The target was glutaredoxin from Sphingobacterium.

Target sequence: MARIIKFEKNDCAPCAQVSAYLDQKGIQYETINPFDQPELAVKFKVRTVPTVIVLEDEEIKSRIIGFKPEELASIAQ

Starting antibody Fv: VH: QVQLQETGGGLVQPGASMKLSCKASGFTFTDNFVYWVRQRPGQGLEWVAWILIGFNLKDYNDKVKGRATITRDTSSNTAYLQMSSLTSEDTAVYYCARDEGTKYYWGQGTTVTVSS VL: DIVLTQTPLTLPVSPGQRATISCRASQSPGPLLPMLRQWYQQKPGQPPKLLVYWGTKLASGVPARFSGSGSGTDFTLTIHPVEPEDFATYFCQQVASRTYTFGGGTKLEIK

Computed backbone of the complex, before any changes:
Amino acid sequence: MARIIKFEKNDCAPCAQVSAYLDQKGIQYETINPFDQPELAVKFKVRTVPTVIVLEDEEIKSRIIGFKPEELASIAQ
Amino acid sequence: QVQLQETGGGLVQPGASMKLSCKASGFTFTDNFVYWVRQRPGQGLEWVAWILIGFNLKDYNDKVKGRATITRDTSSNTAYLQMSSLTSEDTAVYYCARDEGTKYYWGQGTTVTVSS
Amino acid sequence: DIVLTQTPLTLPVSPGQRATISCRASQSPGPLLPMLRQWYQQKPGQPPKLLVYWGTKLASGVPARFSGSGSGTDFTLTIHPVEPEDFATYFCQQVASRTYTFGGGTKLEIK
């Protein structure tokens, strides 16, 4: 089963746009703030927010950097 | 091929300062996480400091906080560790290391000896 | 800060036997726990070498006789069968709350 992880920070308009998109599509996701848990940003090679990671069987299957509706749509499939 | 090379070790007097360098080849530090780990003679491994460039974050072990500074210079592809007020407890081999999530790189280490 | 208690300090074994090294964390870092745990091997005069990352995954070139496992606050490294080249010092690591904590080390010695 895929895990959807969204890296975000406070006061981030594009992060809110990603959340709104995922919520509208009914996609469940976990959130991580790299300023609170920088170690996870290192482990997932996340350099900026928002970044969405699709994790399957402890492997990164996709990475979506920024608010990109066309790429986010592939998650909703 | 990715390599890390530490320099700047040597014999220093108590109370002095040091600046260690970690030069990288085969990648650039602009997007990297780098940390310094030290090992006292006959002892285990102890993290010293780390820098995460993408989020402008750095932090230090409490034992060195206030007297250590980690920085980087992208033009020379080098990370630095500066420490002041050195004591004999800072005598160690200092390694720089890079954690890329699934790949880890370590330098060969540079030895700092603080003689009393 | 997190505390890692690594046991035993010294582990005498004969080649061909199973070696188990344990690490206990003072707190669990949550549901992404395996990604925050590593095991390293160190031989005298050398830097540490990564054996296990993400708690269970073998680093490139590491033989299948090494395995990592764990749950909750406890995690282990198992070597089976022990080979002559495996006599070295082993360190656990857990990353949590911005700290990169290592266990105190286990020296694997020939019995």
């Amino acid at each position: 089963m895929a895990r959807i992880i969204k890296f975000e920070k406070n006061d981030c308009a594009p992060c809110a746009q990603v959340s709104a998109y995922l919520d509208q599509k009914g996609i469940q996701y976990e959130t991580i703030n790299p300023f609170d848990q920088p170690e996870l940003a290192v482990k997932f090679k996340v350099r900026t927010v928002p970044t969405v990671i699709v994790l399957e069987d402890e492997e990164i299957k996709s990475r979506i950097i920024g608010f990109k509706p066309e790429e986010l749509a592939s998650i909703a499939q | 091929q990715v390599q890390l090379q530490e320099t700047g070790g040597g014999l220093v007097q108590p109370g002095a300062s040091m600046k260690l360098s970690c030069k990288a080849s085969g990648f650039t530090f602009t997007d990297n996480f780098v940390y310094w780990v030290r090992q006292r003679p006959g002892q285990g491994l102890e993290w010293v400091a780390w820098i995460l460039i993408g989020f402008n974050l750095k932090d230090y072990n409490d034992k060195v906080k206030g007297r250590a500074t980690i920085t980087r210079d992208t033009s020379s592809n080098t990370a630095y560790l500066q420490m002041s007020s050195l004591t004999s407890e800072d005598t160690a081999v200092y390694y720089c290391a890079r954690d890329e999530g699934t790949k880890y790189y370590w330098g060969q280490g540079t030895t700092v000896t603080v003689s009393s | 800060d997190i505390v890692l208690t690594q046991t035993p300090l010294t582990l005498p074994v004969s080649p061909g036997q199973r070696a188990t090294i344990s690490c206990r964390a003072s707190q669990s870092p949550g549901p992404l726990l395996p990604m925050l745990r590593q095991w390293y091997q160190q031989k005298p005069g050398q830097p540490p070498k990564l054996l296990v990352y993400w708690g269970t995954k073998l680093a490139s070139g590491v033989p299948a006789r090494f395995s990592g496992s764990g749950s909750g606050t406890d995690f282990t490294l198992t070597i089976h069968p022990v080979e002559p080249e495996d006599f070295a010092t082993y360190f656990c690591q857990q990353v949590a709350s911005r700290t990169y904590t290592f266990g105190g080390g286990t020296k694997l010695e020939i019995k």

All structures and effects described here were predicted by a structural model, and none was verified by experiment.

Trial 1 introduced H:L52V + H:L57M + L:L32V + L:L36N (H: and L: mark the binder's heavy and light chains, each numbered sequentially; target residues have no prefix). In CDR-H2, H:L52 had touched P38 and V42, and H:L57 had touched F35 and P38. In CDR-L1, L:L32 had lain against R3, L40 and F44, and L:L36 against E39 and L40. The result was a large predicted loss. The complex could not be placed reliably, perhaps because hydrophobic packing was disturbed on both chains at once.

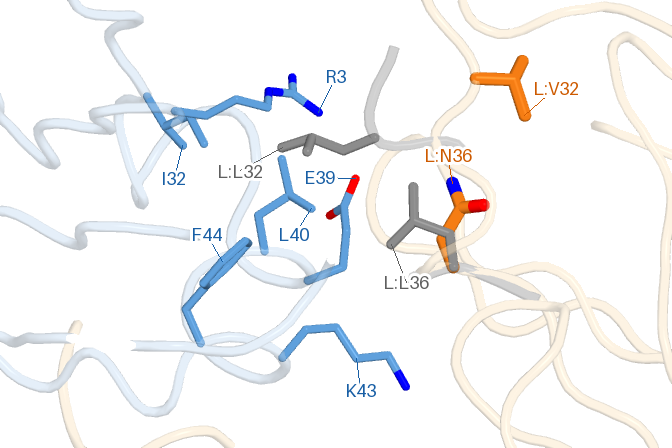
L:L32V and L:L36N near R3, L40 and F44, with old side chains gray, new ones orange and target residues blue. Throughout, dashed lines are the polar contacts of just the one model drawn; some don't hold up in repeat predictions, and the text doesn't count them.

Trial 2, also made from the starting design, was H:D31Q + H:D99W + H:G101F + L:W54K. In CDR-H3, H:D99 had touched V42 and formed a salt bridge with K43; the others had only grazed the target. Computed binding went down sharply, leaving no dependable structure. Removing an acid and adding bulky rings and a positive charge may have made the surroundings of K43 inhospitable.

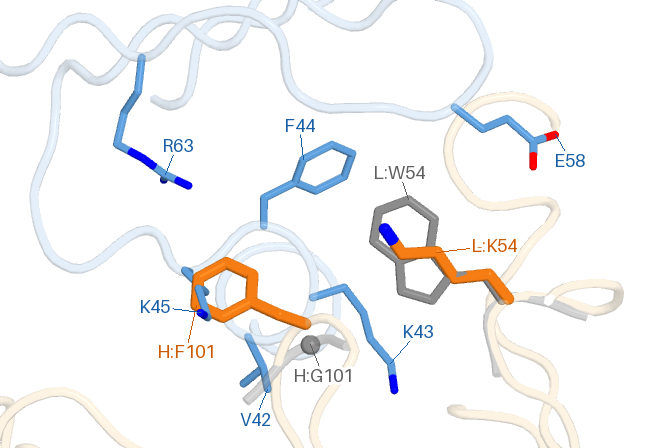
H:G101F and L:W54K near V42, K43 and E58.

Trial 3 combined H:F33L + L:L32I + L:K57F + L:S97A. The original residues had contacted, respectively, V42, the patch around L40, E58 and E39. The predicted effect was negative. H:L33 still reached V42 and L:A97 kept the backbone hydrogen bond to E39, but L:I32 traded its packing for a backbone hydrogen bond to R3, and L:F57 found no lasting partner. Looser light-chain packing was a plausible cause.

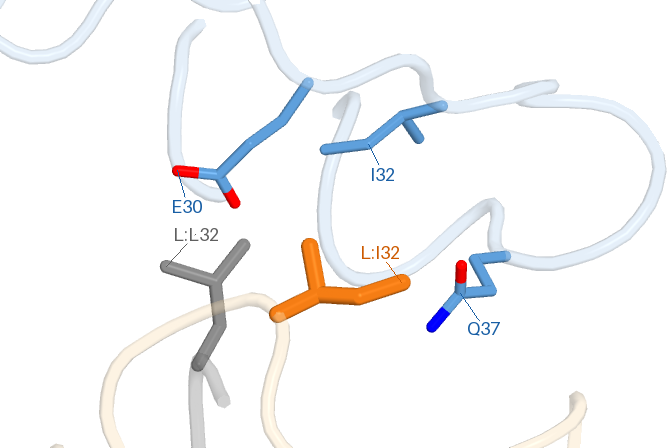
L:L32I with target residues E30, I32 and Q37.

In trial 4, H:L52M + H:G101W + L:V95K altered the leucine over P38 and V42, a glycine skirting V42 and K43, and a CDR-L3 valine against E39. The set was predicted to destabilize the complex severely. No trustworthy arrangement emerged; as in trial 2, a large ring at H:101 may have lacked room.

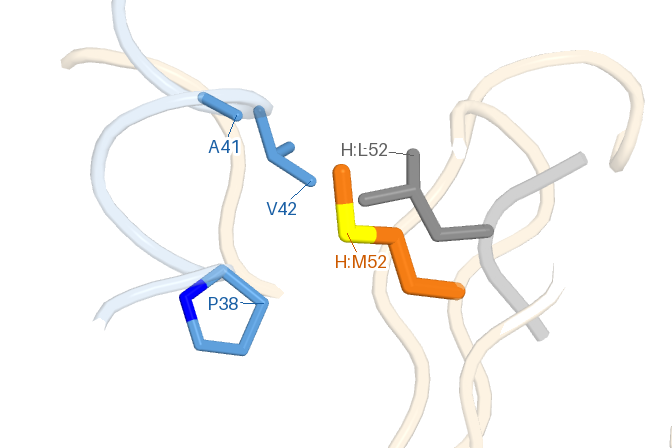
H:L52M beside P38, A41 and V42.

Trial 5 tested H:W50G + H:D99N + L:L32P + L:S97E. H:W50 had covered P38, H:D99 had paired with K43, L:L32 had met the L40 patch, and L:S97 had bonded to E39. These mutations were predicted to be highly deleterious, and the new contacts were uncertain. Losing an aromatic surface and a salt bridge could have contributed, as could placing an acid beside E39.

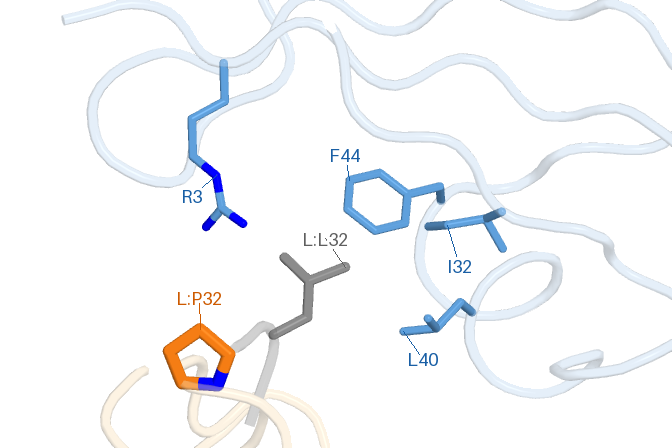
L:L32P near R3, L40 and F44.

Trial 6 made H:L52Y + L:P34R + L:S97N. H:L52 had rested on P38 and V42, L:P34 had no regular partner, and the L:S97 backbone had bonded to E39. Computed binding went up, and this variant became the current lead. H:Y52 lay against A41, V42 and V46 and hydrogen-bonded to the V46 backbone. L:N97 preserved the E39 bond, while L:R34 remained unengaged. Tyrosine plausibly suited a site where nonpolar side chains adjoin exposed backbone, although its contribution was not isolated.

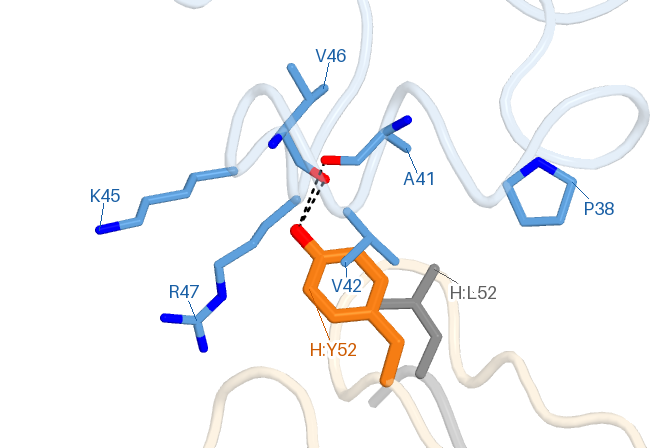
H:L52Y among P38, A41, V42 and V46.

Trial 7 added H:G101D + H:Y104E + L:V95F + L:T99K in the CDR3 loops. H:G101 had brushed K45, H:Y104 had hydrogen-bonded to K43, L:V95 had touched E39, and L:T99 had made no persistent contact. This brought a predicted gain, and all four were carried forward. L:F95 spanned E39 and V42, H:D101 stayed near K45, and neither H:E104 nor L:K99 engaged the target. Elsewhere, L:R34 formed a salt bridge with E58 and L:M35 regained contact with F44. Broader packing and better charge pairing may have outweighed the lost hydrogen bond.

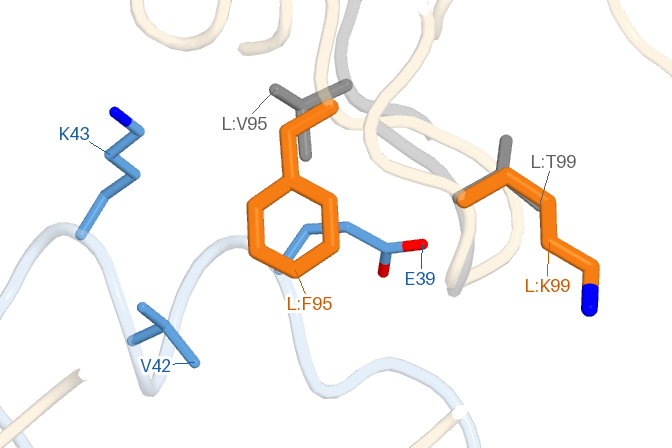
L:V95F and L:T99K with E39, V42 and K43.

Trial 8 was H:G54Y + H:F55L + L:R34K + L:Y100N. In CDR-H2, H:F55 had nestled among P34, F35 and V46 through V49, while H:G54 had grazed R47. L:R34 had paired with E58, and L:Y100 had brushed K43. A large predicted loss followed. H:Y54 hydrogen-bonded to R47, but H:L55 reached only P34 and R47, and both new light-chain residues were disengaged. Leucine probably filled the phenylalanine's site poorly, and the missing salt bridge may have added to the cost.

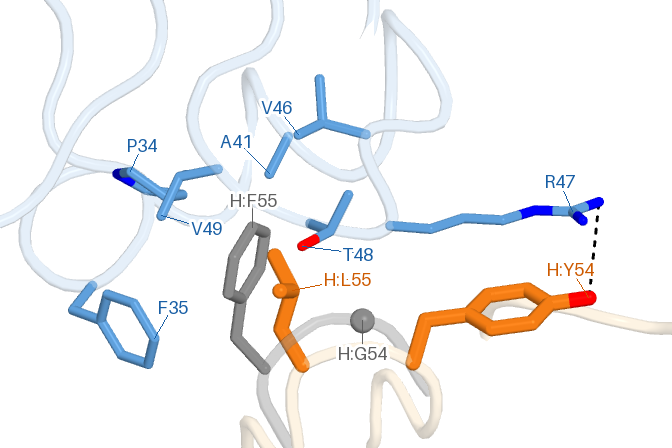
H:F55L and H:G54Y near P34, F35 and V46 through V49.

Trial 9 introduced H:Y52F + H:G54L + L:L32Y + L:N97T. H:Y52 had bonded to the A41 and V46 backbones, H:G54 had bordered R47, L:L32 had touched R3, L40 and L55, and L:N97 had bonded to E39. Computed binding went down. L:Y32 packed broadly and hydrogen-bonded to R3 and E30, and H:L54 met R47, but H:F52 lacked the backbone bonds and neighbors lost contacts with V49 and L40. The added bulk may have displaced existing interactions.

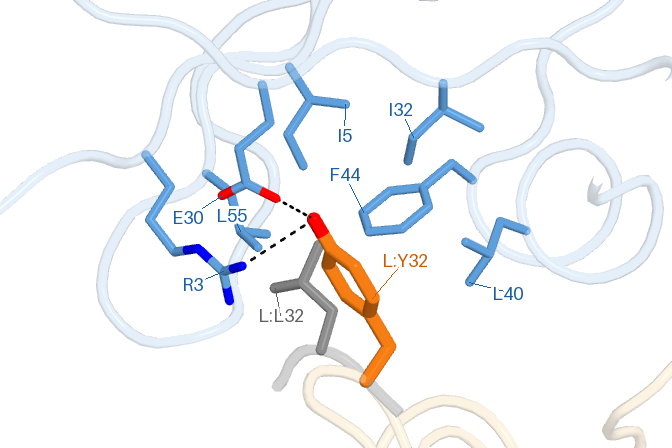
L:L32Y among R3, I5, E30, L40 and F44.

In trial 10, H:Y52F + L:L36T + L:F95M + L:N97S changed the same tyrosine and three residues contacting E39, of which L:L36 had also touched L40 and K43. The combination was predicted to be roughly neutral and was not retained. H:F52 stayed against A41 and V42, L:T36 lost L40, and L:M95 and L:S97 preserved their predecessors' contacts. The tyrosine hydroxyl thus seemed dispensable here, although a new hydrogen bond from L:T56 to E58 may have compensated.

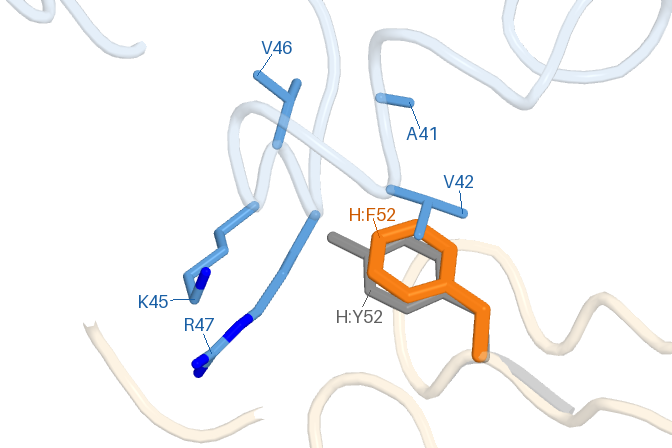
H:Y52F beside A41, V42 and V46.

Trial 11 combined H:G54L + H:F55L + L:P31I + L:R98K. H:G54 and L:P31 had lightly touched R47 and R3, respectively; H:F55 had occupied its loop site, and L:R98 had contacted F35, P38 and E39. The predicted effect was negative. H:L54 leaned on R47, but H:L55 lost F35, T48 and V49, and L:K98 lacked arginine's hydrogen bond to the F35 backbone. Incomplete filling at H:55 was again a likely contributor.

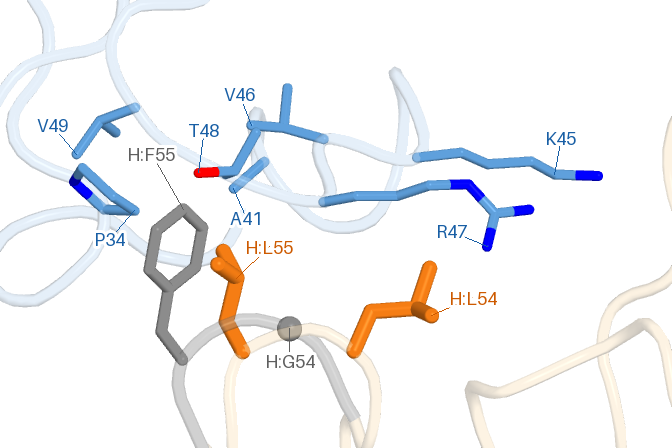
H:F55L and H:G54L near P34, V46 and R47.

Trial 12 tested H:N32E + H:W50I + H:D101I + L:R34I. H:N32 and H:D101 had skimmed R47 and K45, respectively, while H:W50 had covered P38 and L:R34 had paired with E58. The mutations were predicted to destabilize the complex greatly, and no reliable geometry resulted. Removing the ring over P38 together with complementary charges offered a possible explanation.

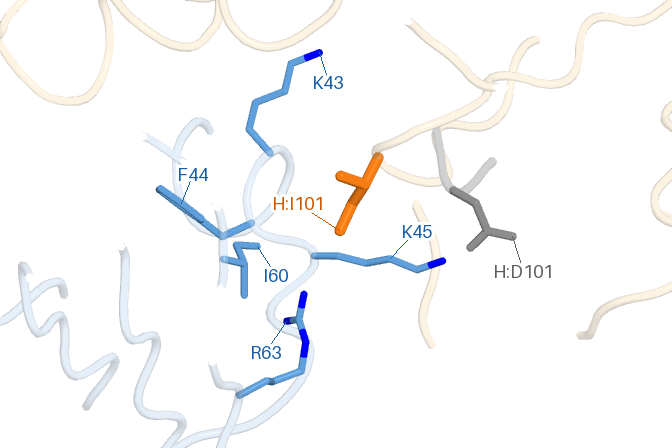
H:D101I near K43, F44 and K45.

Trial 13 made H:G54E + L:L36Y + L:W54D + L:A96L. L:L36 had lain along E39, L40 and K43, and L:W54, in CDR-L2, against F44 and I60; the other two had made only glancing contacts. Computed binding fell steeply. H:E54 touched R47 and L:D54 formed a salt bridge with K43, but L:Y36 shifted to V42 and K43, and L:M35 left F44. The new ion pair apparently could not replace the hydrophobic contacts with L40, F44 and I60.

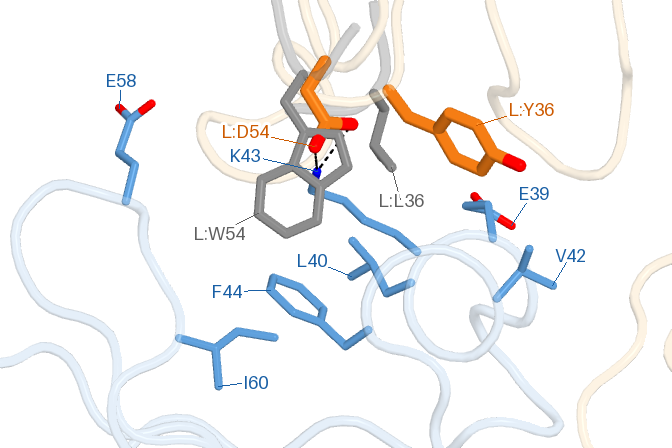
L:L36Y and L:W54D around L40, K43, F44 and I60.

Trial 14 was H:F29R + H:G54A + H:T102D + L:L33T. H:G54 had grazed R47, and the rest had no consistent target contact. The set was predicted to be beneficial and became the current lead. H:A54 and H:R29, in CDR-H1, both rested against R47, although the latter brought like charges together. Around K43, L:F95 gained packing and L:Y100 a hydrogen bond, while L:Q38 lost its bond. A closer fit at R47 and K43 may have helped, but the contacts singled out no mutation.

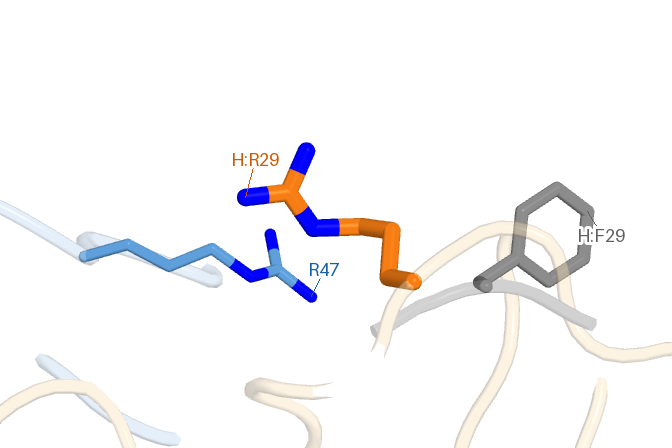
H:F29R beside R47.

Trial 15 introduced H:R29Y + H:Y52D + L:M35L + L:Y100F. H:R29 had touched R47, H:Y52 had engaged V42 and V46, L:M35 had spanned F44, L55 and E58, and L:Y100 had bonded to K43. The outcome was a predicted loss. H:Y29 and H:D52 scarcely reached the target, L:L35 lost L55, and L:F100 could not form the hydrogen bond. Reduced packing probably outweighed any relief of repulsion near R47.

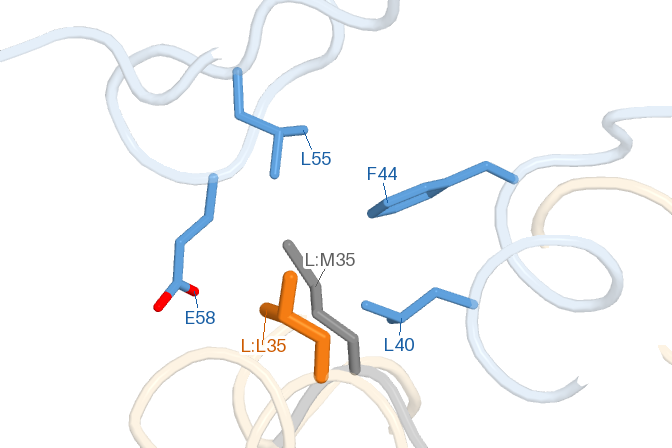
L:M35L near F44, L55 and E58.

In trial 16, H:A54V + H:D101S + L:L36I + L:F95Y replaced the alanine against R47, an aspartate with a backbone hydrogen bond to K45, and two residues lying along E39 and K43. The predicted effect was strongly negative. H:V54 and L:Y95 kept their partners, but H:S101 lost the bond and L:I36 only brushed L40 and K43. Hydrogen bonds from L:R98 and L:Y100 also disappeared. Isoleucine's shape may have fitted this helix poorly, though branching alone was an unlikely cause, since threonine had been tolerated in trial 10.

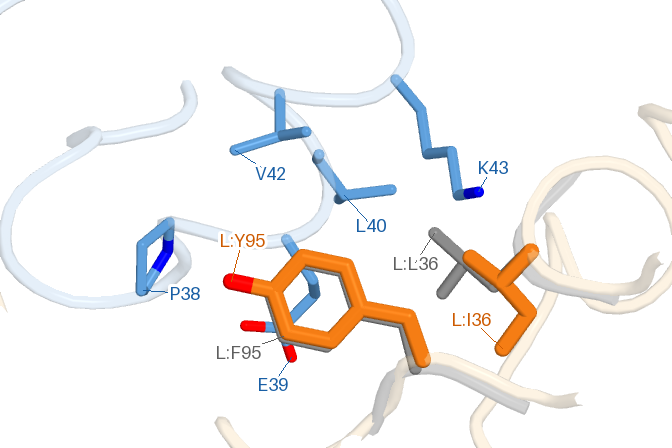
L:F95Y and L:L36I along E39, L40, V42 and K43.

Trial 17 combined H:Y52I + H:F55L + L:R34K + L:F95K. The heavy-chain rings had engaged V42 and the loops around F35 and V46, L:R34 had paired with E58, and L:F95 had covered E39, V42 and K43. Computed binding dropped markedly. L:K34 kept the salt bridge, but H:I52 lost the V46 bond, H:L55 touched only P38, and L:K95 only E39. Stripping away so much aromatic surface was the likely reason.

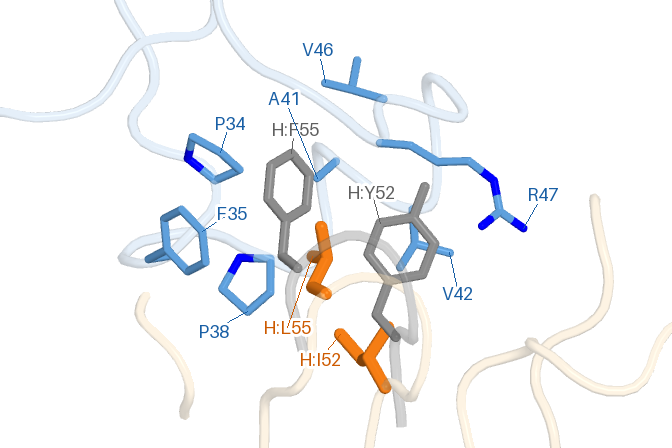
H:F55L and H:Y52I near F35, P38, V42 and V46.

The best design was that of trial 14, which accumulated the mutations of trials 6, 7 and 14 for a large predicted gain over the start.

Final sequence: VH: QVQLQETGGGLVQPGASMKLSCKASGFTRTDNFVYWVRQRPGQGLEWVAWIYIAFNLKDYNDKVKGRATITRDTSSNTAYLQMSSLTSEDTAVYYCARDEDDKEYWGQGTTVTVSS VL: DIVLTQTPLTLPVSPGQRATISCRASQSPGPLTRMLRQWYQQKPGQPPKLLVYWGTKLASGVPARFSGSGSGTDFTLTIHPVEPEDFATYFCQQFANRKYTFGGGTKLEIK

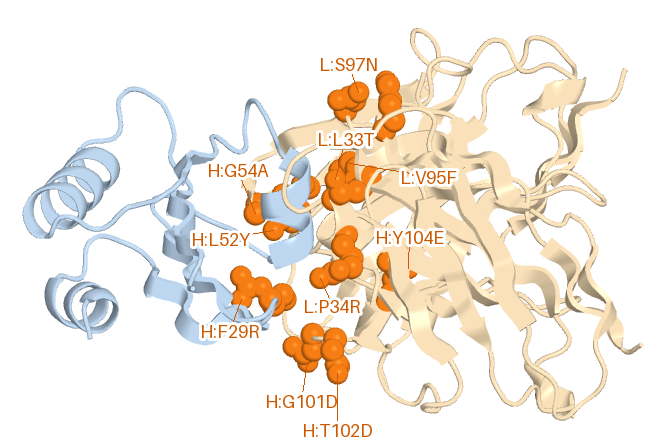
The final complex, with the target pale blue, the binder pale orange and side chains that differ from the start as orange spheres.

The predictions favored a binder that covered the P38–F44 helix and its neighboring loops with aromatic and aliphatic side chains. On the heavy chain, this meant phenylalanine at H:55, tryptophan at H:50 and a ring at H:52, where tyrosine could also bond to the target backbone. On the light chain, it meant leucines at L:32 and L:36, methionine at L:35 and tryptophan at L:54 over L40, F44, L55 and I60, with phenylalanine or possibly methionine at L:95. Favored polar partners surrounded this core: H:D31 for R47, H:D99 and H:D101 for K45, L:Y100 for K43, and L:R34 and L:K57 for E58 and E59. L:97 bonded to E39 through its backbone and kept that bond with several side chains.

The predictions disfavored sets containing leucine at H:55, bulky residues at H:101, lysine at L:95, or replacements of H:D99 or either interface tryptophan. Because mutations always came in groups, these preferences remained inferences, but new polar contacts repeatedly failed to make up for lost hydrophobic packing in the modelled complexes.